Editing a minibinder against a GCN5 N-acetyltransferase

The target, N-acetyltransferase GCN5 from Hyphomicrobiales (possibly one domain of it): MLRLRPPAADEGPALTELCLRSKAVHGYDAAFIEACRAELTVDPARPGAAIMVAEIDGVPAGVAELLFEDGEAELAKLFTEPGLQGRGVGKALLDWARNEAAGRGAPALVLDADPGAAAFYERCGAVLTGRTPSGSIPGRTLPQYRLPLKGVVAP

The starting design, a 66-residue minibinder: MPTIAELLEALLKIEDMGEQDLIFRYKKIMRKLYKVNSEVADKIETSSGQREKLMEAARELLKEHQ

Modelled complex:
């Protein structure tokens, strides 16, 4: 059913396309989506990254990526397959991300939310903390959120 | 909190690296710059589509903020 697993070494291209399809749900045109490719590229071998895949019935349905630096954790990717939304994939991956970051001692997740996803993060307890560049579209900024990890830290 | 000058210097030191790592580094610096001075941050972000223009903007702003 729904299960989480690490990415296979050769899954980079397929997971990248999943991220792009997920981004496209927000109504962006093809040129905008292609401009996001570099940022949304999934590399299972990326140093300093933790990546998780969600499957439904053995089919990849979502991907999350954490980046760690200087004791901080960034949720760099959280994407779900558009036809499989509403099945708990996003929450399962976010719960994994919380646990992974807390296990490494981070006090919070930092993330840039596409405006179309901001409500999801707010419902999960994220707090608006600022602005950050989109990373893909010059001149575009995104809301920055912080999701505290208090209560997730193991005893 | 880093000064405007320190953040602009950090932008100028971004080395050629994997495209994702470059984006990640840029965003980390810019998050801080937006908190310190959003007008300076916006001037940098306006030039972010071309590396040479970004570097030129950072150098010019650094002269103003040293």
């Amino acid at each position: 059913m729904l299960r989480l697993r690490p990415p296979a070494a050769d899954e980079g291209p397929a997971l990248t396309e999943l991220c792009l399809r997920s981004k496209a749900v927000h109504g962006y045109d093809a040129a905008f989506i292609e401009a996001c490719r570099a940022e949304l590229t999934v590399d299972p071998a990326r140093p300093g990254a933790a990546i998780m895949v969600a499957e439904i019935d053995g089919v990849p349905a979502g991907v999350a990526e954490l980046l760690f630096e200087d004791g901080e954790a960034e949720l760099a990717k959280l994407f779900t397959e558009p036809g499989l939304q509403g099945r708990g994939v996003g929450k399962a991956l976010l719960d994994w991300a919380r646990n992974e970051a807390a296990g490494r001692g981070a006090p919070a997740l930092v993330l840039d939310a596409d405006p179309g996803a901001a409500a999801f993060y707010e419902r999960c307890g994220a707090v608006l903390t600022g602005r950050t560049p989109s990373g893909s579209i010059p001149g575009r900024t995104l809301p920055q959120y912080r999701l505290p990890l208090k209560g997730v830290v193991a005893p | 909190m880093p000064t405007i000058a320190e953040l602009l210097e950090a932008l100028l030191k971004i080395e050629d690296m994997g495209e994702q790592d470059l984006i990640f580094r840029y965003k980390k610096i810019m998050r801080k710059l937006y908190k310190v001075n959003s007008e300076v941050a916006d001037k940098i972000e306006t030039s972010s589509g071309q590396r040479e223009k970004l570097m030129e903007a950072a150098r010019e702003l650094l002269k103003e903020h040293q």

The target site includes helix residues Ala38 and Glu39, nearby Arg46, a strand surface bearing Leu67, Glu69, Glu74 and Asp112, and a strand and loop running from Arg131 to Thr141. The binder faces it mainly with helix 2 and partly with helix 3. Every structure and binding verdict here comes from prediction, not from experiment. Each step edits the incumbent, the best design so far, and the edits are kept only if the variant beats it.

Problem 1. What does Phe24Leu + Asp42Glu do to the starting design?

Solution. It is predicted to weaken binding. Binder Phe24 rests against target Leu67, Glu69 and Glu74, and binder Asp42 forms a salt bridge with target Arg131. The variant cannot be placed reliably. Leucine may cover the strand surface less well than a ring, or the longer acid may fit its partner poorly.

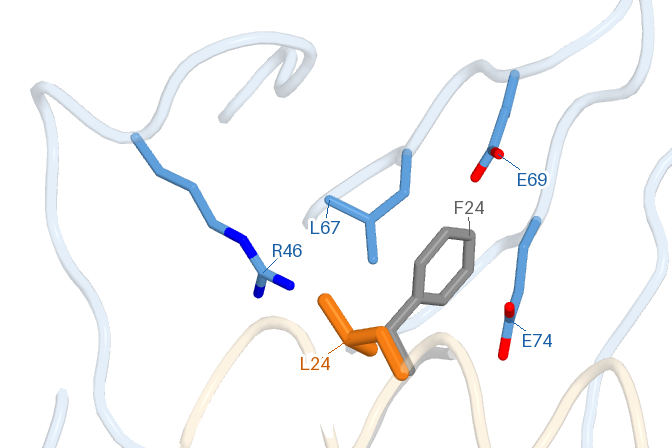
Phe24Leu laid onto the earlier pose near target Leu67, Glu69 and Glu74, with the old side chain gray, the new one orange and target residues blue. The close-ups each come from a single predicted structure, whose polar contacts are dashed; some don't hold up in repeat predictions, and the text doesn't count them.

Problem 2. How does Asp21Gln + Phe24Met + Lys27Thr fare?

Solution. It comes out behind in the prediction, with no dependable pose. Besides losing the ring at 24, the binder gives up charges that pair Asp21 with target Arg46 and Lys27 with target Glu39 and Asp112. Neutral replacements cannot form those salt bridges, a likely cost.

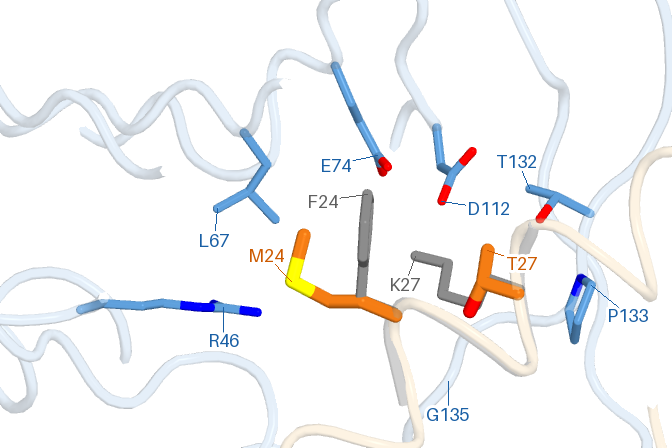
Lys27Thr and Phe24Met laid onto the earlier pose near target Leu67, Glu74 and Asp112.

Problem 3. What follows from Tyr26Leu + Met30Ile in helix 2?

Solution. The modelled interface deteriorates. Both original side chains lean on target Pro133, and the variant's position is uncertain. The replacements are still hydrophobic, so shape and reach may matter around this proline.

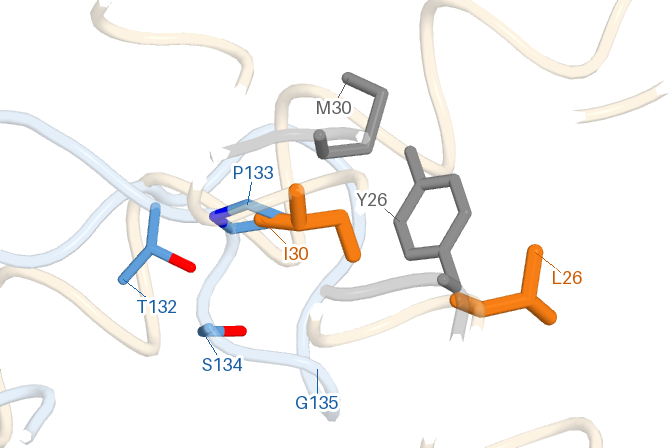
Met30Ile and Tyr26Leu laid onto the earlier pose near target Pro133.

Problem 4. What is the effect of Arg31Tyr + Glu45Asp?

Solution. The pair is predicted to be harmful, and no clear binding mode emerges. Binder Arg31 bridges to target Glu74 and Asp112, hydrogen-bonds to Thr132 and touches Gln144. Binder Glu45 meets target Pro133 and the Gly139 backbone. Tyrosine cannot neutralize the two acids, which makes it the likelier culprit.

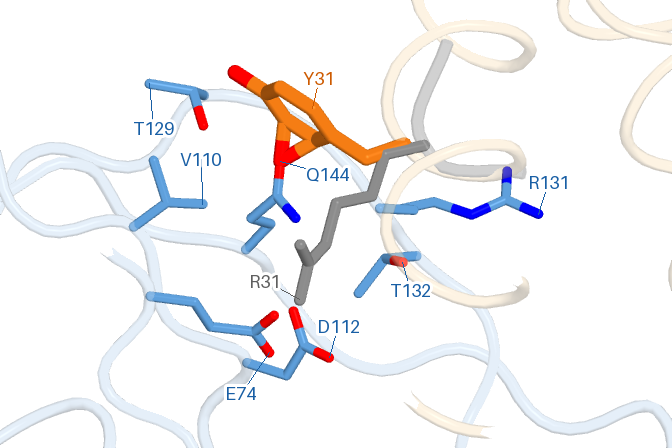
Arg31Tyr near target Glu74, Asp112, Thr132 and Gln144.

Problem 5. What happens with Arg25Glu + Lys27Glu?

Solution. These edits are predicted to be damaging. Binder Arg25 pairs with target Glu69, and binder Lys27 with target Glu39 and Asp112. Reversing both charges would put acids against acids, and repulsion plausibly explains why the variant finds no convincing placement.

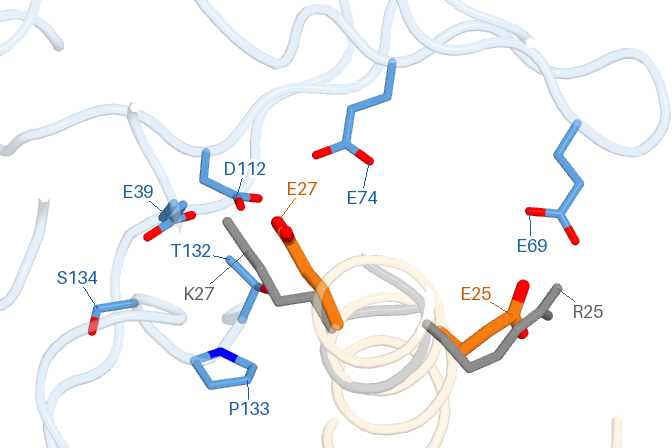
Lys27Glu and Arg25Glu laid onto the earlier pose near target Glu39, Glu69 and Asp112.

Problem 6. How does Arg31Lys + Glu45Lys compare with the incumbent?

Solution. It falls behind in the prediction, and its pose is unresolved. Lysine keeps the charge at 31 but lacks arginine's broad, forked tip, which suits bonding to target Glu74, Asp112 and Thr132 together. The charge reversal at 45, beside the target loop, could also be responsible.

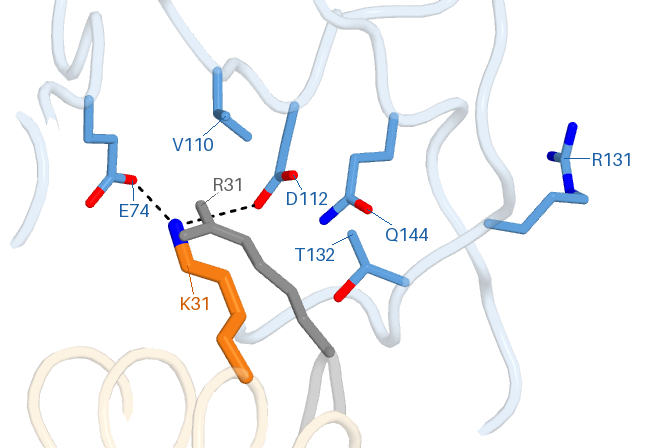
Arg31Lys near target Glu74, Asp112 and Thr132.

Problem 7. What does Tyr26Ile + Arg31Ile do?

Solution. It is predicted to weaken binding, leaving no trustworthy pose. The binder loses a ring beside target Pro133 and offers target Glu74 and Asp112 a short, nonpolar side chain. Leaving those acids unpaired is probably costly.

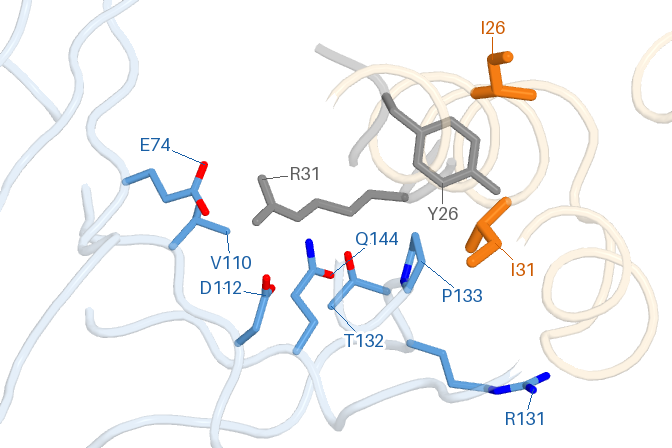
Arg31Ile and Tyr26Ile laid onto the earlier pose near target Glu74, Asp112 and Pro133.

Problem 8. What comes of Gln20Arg + Tyr34Thr + Glu45Asp?

Solution. The modelled interface deteriorates, and the binder's placement becomes doubtful. Binder Gln20 hydrogen-bonds to target Arg46 and to the backbone of Ala38, Glu39 and Thr41. Arginine may be too long there and would face a like charge. Threonine at 34 also offers much less surface to target Arg131, Pro133 and Thr141.

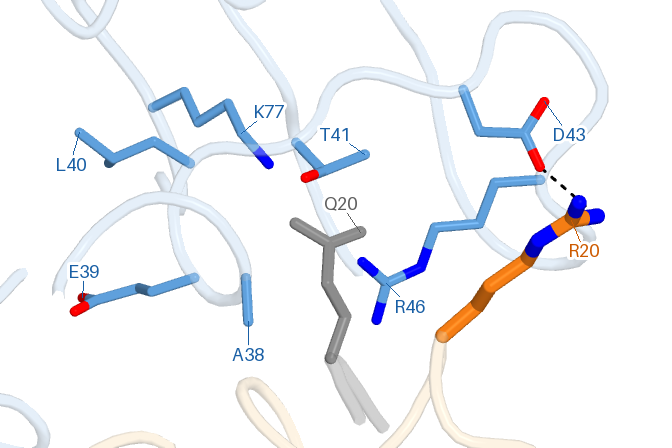
Gln20Arg near target Ala38, Glu39, Thr41 and Arg46.

Problem 9. How does Phe24Tyr + Thr46Gln fare?

Solution. It is predicted to strengthen binding and becomes the incumbent. The ring at 24 keeps target Leu67 and Glu74 and trades Glu69 for Ala76, while binder Lys28 loses its salt bridge to target Asp70. Binder position 46 has no lasting target contact either way. A better-seated ring is the likelier explanation, though neither edit is tested alone.

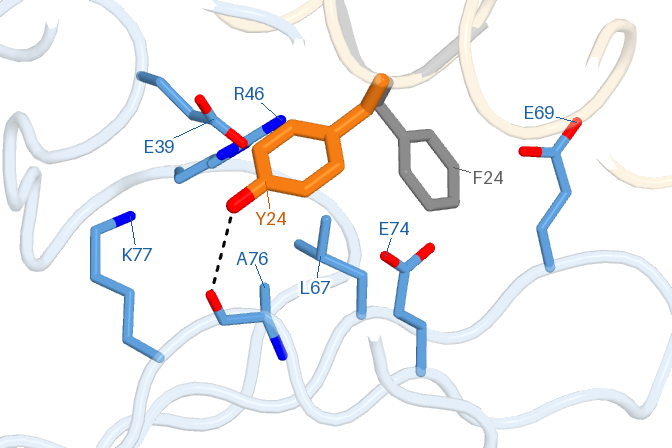
Phe24Tyr near target Leu67, Glu69, Glu74 and Ala76.

Problem 10. What is the effect of Glu9Lys + Leu22Phe?

Solution. The pair comes out behind in the prediction. Neither position, in helices 1 and 2, touches the target consistently. Elsewhere, binder Gln20 gains a bond to the target Ala38 backbone and binder Glu45 slips off target Pro133. These shifts do not clearly explain the result.

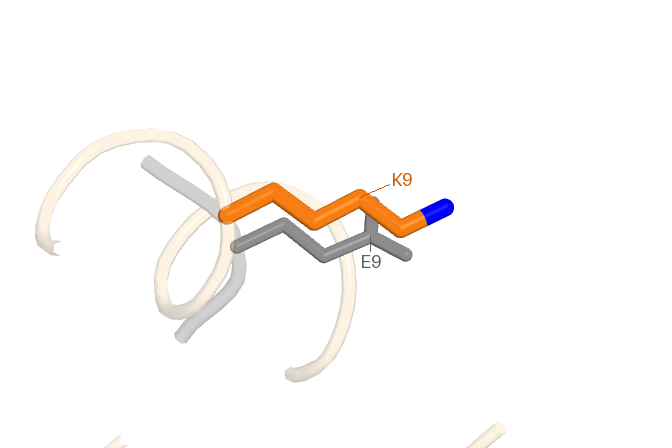
Glu9Lys, with no target residue close enough to be drawn.

Problem 11. What happens with Tyr24Phe + Tyr34Phe + Gln50Ile?

Solution. The combination is predicted to be harmful. Phe24 loses touch with target Ala76, Phe34 adds target Thr132 to the old ring's contacts, and loop position 50 stays clear of the target. Binder Gln20, Lys27 and Glu45 gain contacts, to no net benefit. The result fits a preference for tyrosine at 24 without proving it.

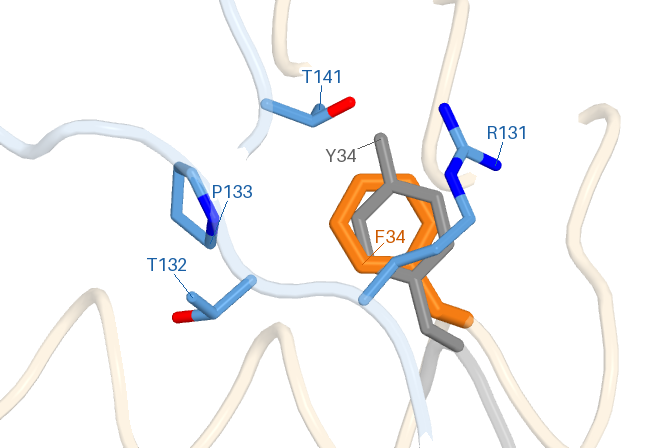
Tyr34Phe near target Arg131, Thr132, Pro133 and Thr141.

Problem 12. What does Ile23Met + Arg31Leu do?

Solution. It is predicted to weaken binding sharply, and no reliable complex forms in the model. Binder Ile23 nestles against target Ala38, Glu39 and Gly135, where flexible methionine may fit less snugly. Leucine at 31 cannot pair with target Glu74 and Asp112, again pointing to a need for arginine.

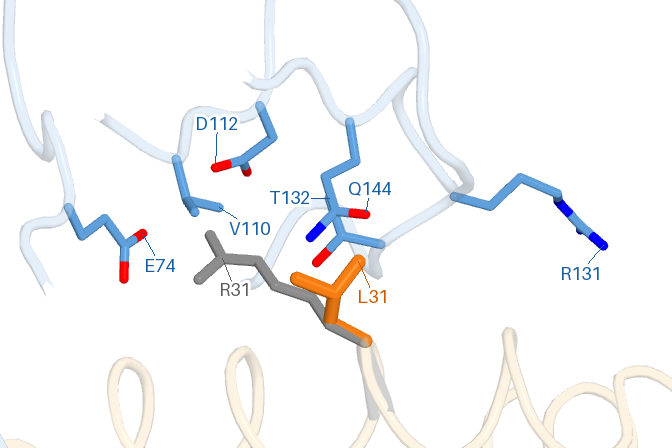
Arg31Leu laid onto the earlier pose near target Glu74, Asp112 and Thr132.

Problem 13. How does Asp21Leu + Tyr24Phe compare?

Solution. It is predicted to be damaging. Step 11 retains a pose with Phe24, whereas this variant has no dependable one. That suggests the salt bridge from binder Asp21 to target Arg46, which leucine cannot make, helps hold the binder in place.

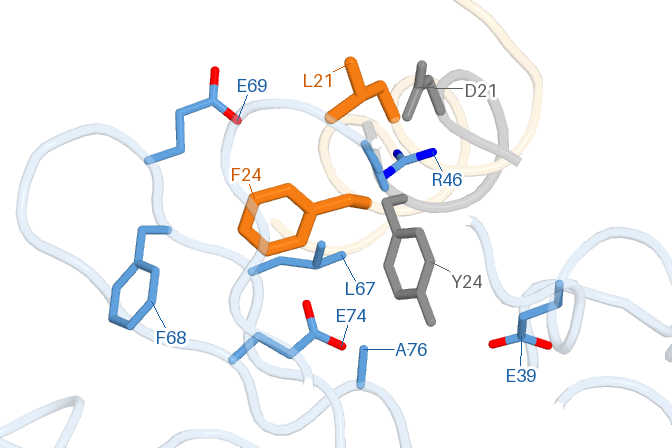
Tyr24Phe and Asp21Leu near target Arg46, Leu67, Glu74 and Ala76.

Problem 14. What follows from Glu45Gly + Ser47Phe + Gln50Ile?

Solution. The set is predicted to be tolerated, about level with the incumbent, which stays. Gly45 gives up target Pro133 but bonds backbone to backbone with target Gly139. Ile50 touches target Pro138, and Phe47 makes no lasting contact. Binder Gln20 and Tyr26 gain contacts while Lys27 leaves target Ser134, so gains and losses may cancel.

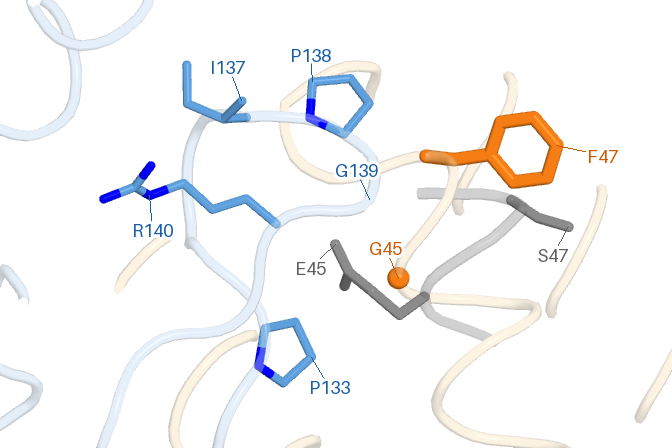
Glu45Gly and Ser47Phe near target Pro133, Pro138 and Gly139.

Problem 15. What is the effect of Glu19Phe + Arg25Lys?

Solution. The modelled interface deteriorates. Phe19 still touches target Ala38, and Lys25 still forms a salt bridge with target Glu69. The partners are unchanged, so the contacts do not account for the decline.

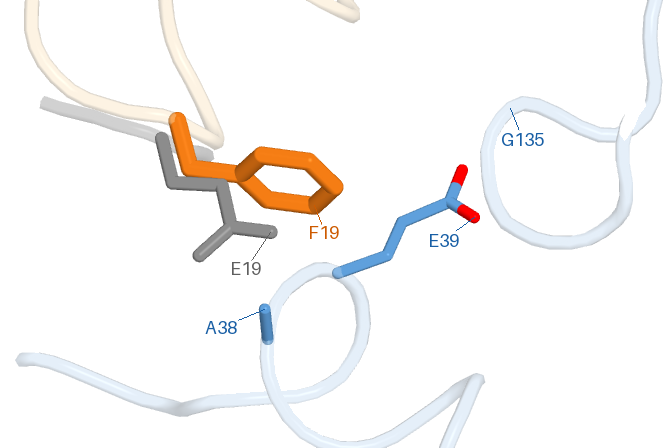
Glu19Phe near target Ala38, Glu39 and Gly135.

Problem 16. How does Lys27Ser + Lys28Tyr fare?

Solution. It comes out far behind in the prediction, without a credible pose. Binder Lys27 reaches target Glu39, Asp112 and the Ser134 backbone, while Lys28 pairs with target Glu69. Stripping both positive charges from this acidic surface probably removes much of the attraction.

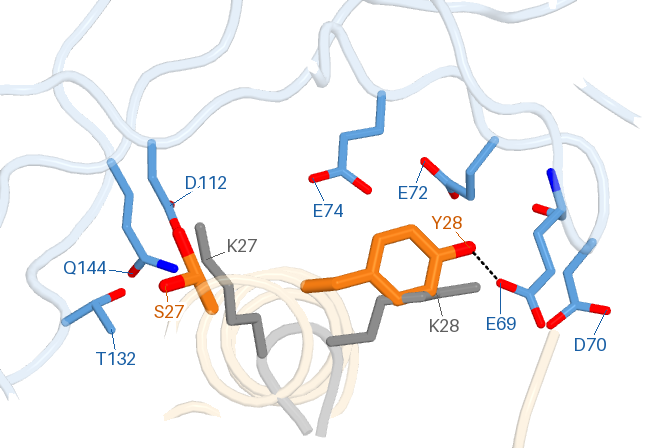
Lys27Ser and Lys28Tyr near target Glu69, Glu74 and Asp112.

Problem 17. What happens with Ile23Leu + Tyr24Leu?

Solution. The pair is predicted to be severely damaging, and the binder's position is left uncertain. Leucine at 23 branches differently against target Ala38, Glu39 and Gly135. At 24 it replaces the flat ring over target Leu67, Glu74 and Ala76. As in steps 1 and 2, losing that ring is a plausible cause.

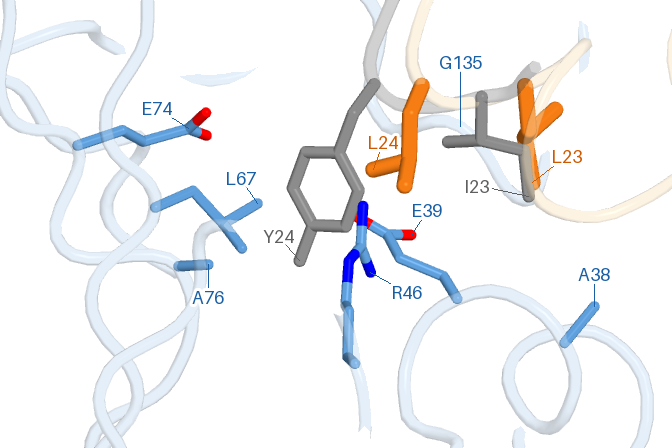
Tyr24Leu and Ile23Leu near target Ala38, Glu39, Leu67 and Ala76.

Problem 18. What does Met17Leu + Glu45Gly do?

Solution. It is predicted to strengthen binding greatly, and both edits enter the incumbent. Position 17, in a loop, has no steady target contact before or after. Gly45 makes the backbone bond to target Gly139. Binder Tyr24 now hydrogen-bonds to target Glu65 and Lys77, which phenylalanine's side chain could not do, and Gln20 bonds to the target Ala38 backbone.

Binder Gln20 no longer rests against target Arg46, Tyr26 leaves target Pro133, and Lys27 loses target Asp112. The binder seems to settle differently, perhaps because glycine lets the target loop approach. Since Gly45 brings no net gain in step 14, it cannot take the credit alone.

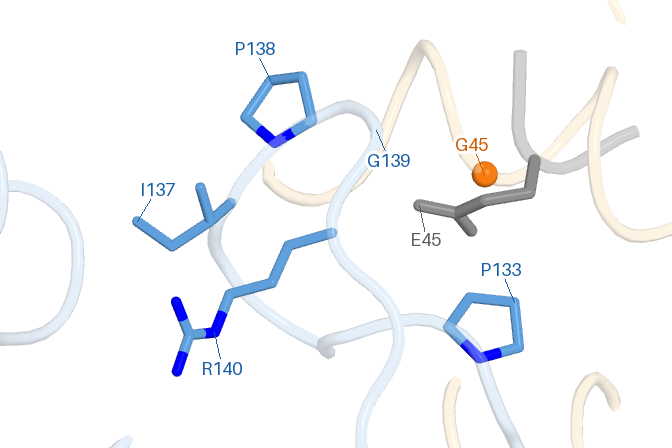
Glu45Gly near target Pro133, Pro138 and Gly139.

Problem 19. How does Glu9Lys + Arg25Gln + Ser47Phe compare?

Solution. The set is predicted to be advantageous and is carried forward. Gln25 replaces the salt bridge to target Glu69 with a hydrogen bond, and binder Lys28 still supplies that acid with a charged partner. Positions 9 and 47 stay off the target, and binder Gln50 loses a contact with target Pro138. Lys9 might suit the acidic site from a distance, but it also appears in the setback of step 10, and the contacts leave the gain unexplained.

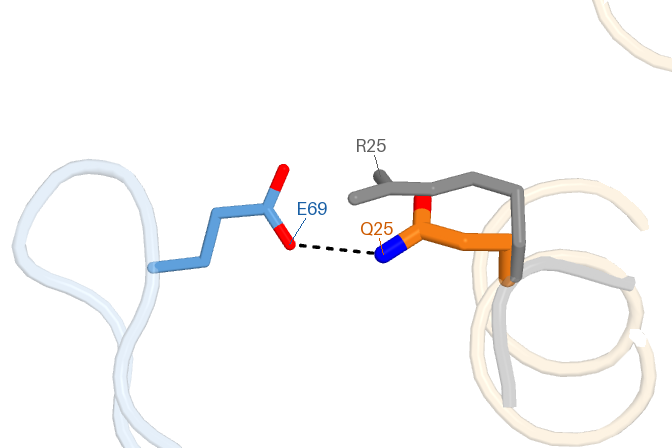
Arg25Gln beside target Glu69.

The best design carries Glu9Lys + Met17Leu + Phe24Tyr + Arg25Gln + Glu45Gly + Thr46Gln + Ser47Phe. It comes out far ahead of the start in the prediction, with a confidently modelled interface.

Its sequence: MPTIAELLKALLKIEDLGEQDLIYQYKKIMRKLYKVNSEVADKIGQFSGQREKLMEAARELLKEHQ

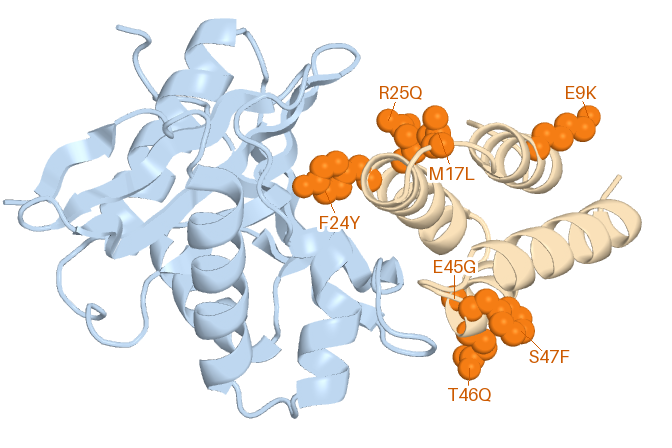
The whole final complex, with the target pale blue, the binder pale orange and side chains that differ from the start as orange spheres.

The predictions favor a binder whose helix 2 matches the target's charges, although grouped edits make each assignment an inference. Arg31 serves target Glu74 and Asp112, Lys27 serves target Glu39 and Glu74, and Lys28 serves target Glu69, for which neutral Gln25 is an acceptable second partner. Around target Arg46, the favored binder residues are acidic Asp21 and Gln20, whose amide also bonds to the target backbone.

Shape appears to matter too. The models favor Ile23 against target Ala38 and Gly135, and Tyr24 with its ring over target Leu67 and Ala76 and its hydroxyl toward Glu65 and Lys77. Binder Tyr26, Met30 and Tyr34 cover the target's Arg131 to Gly135 stretch, and glycine at 45 suffices for a backbone bond to target Gly139. The predictions argue against replacing Arg31, even with lysine, removing the charges at 21, 27 or 28, putting acids opposite the target's acids, and swapping the interface rings for smaller or aliphatic side chains.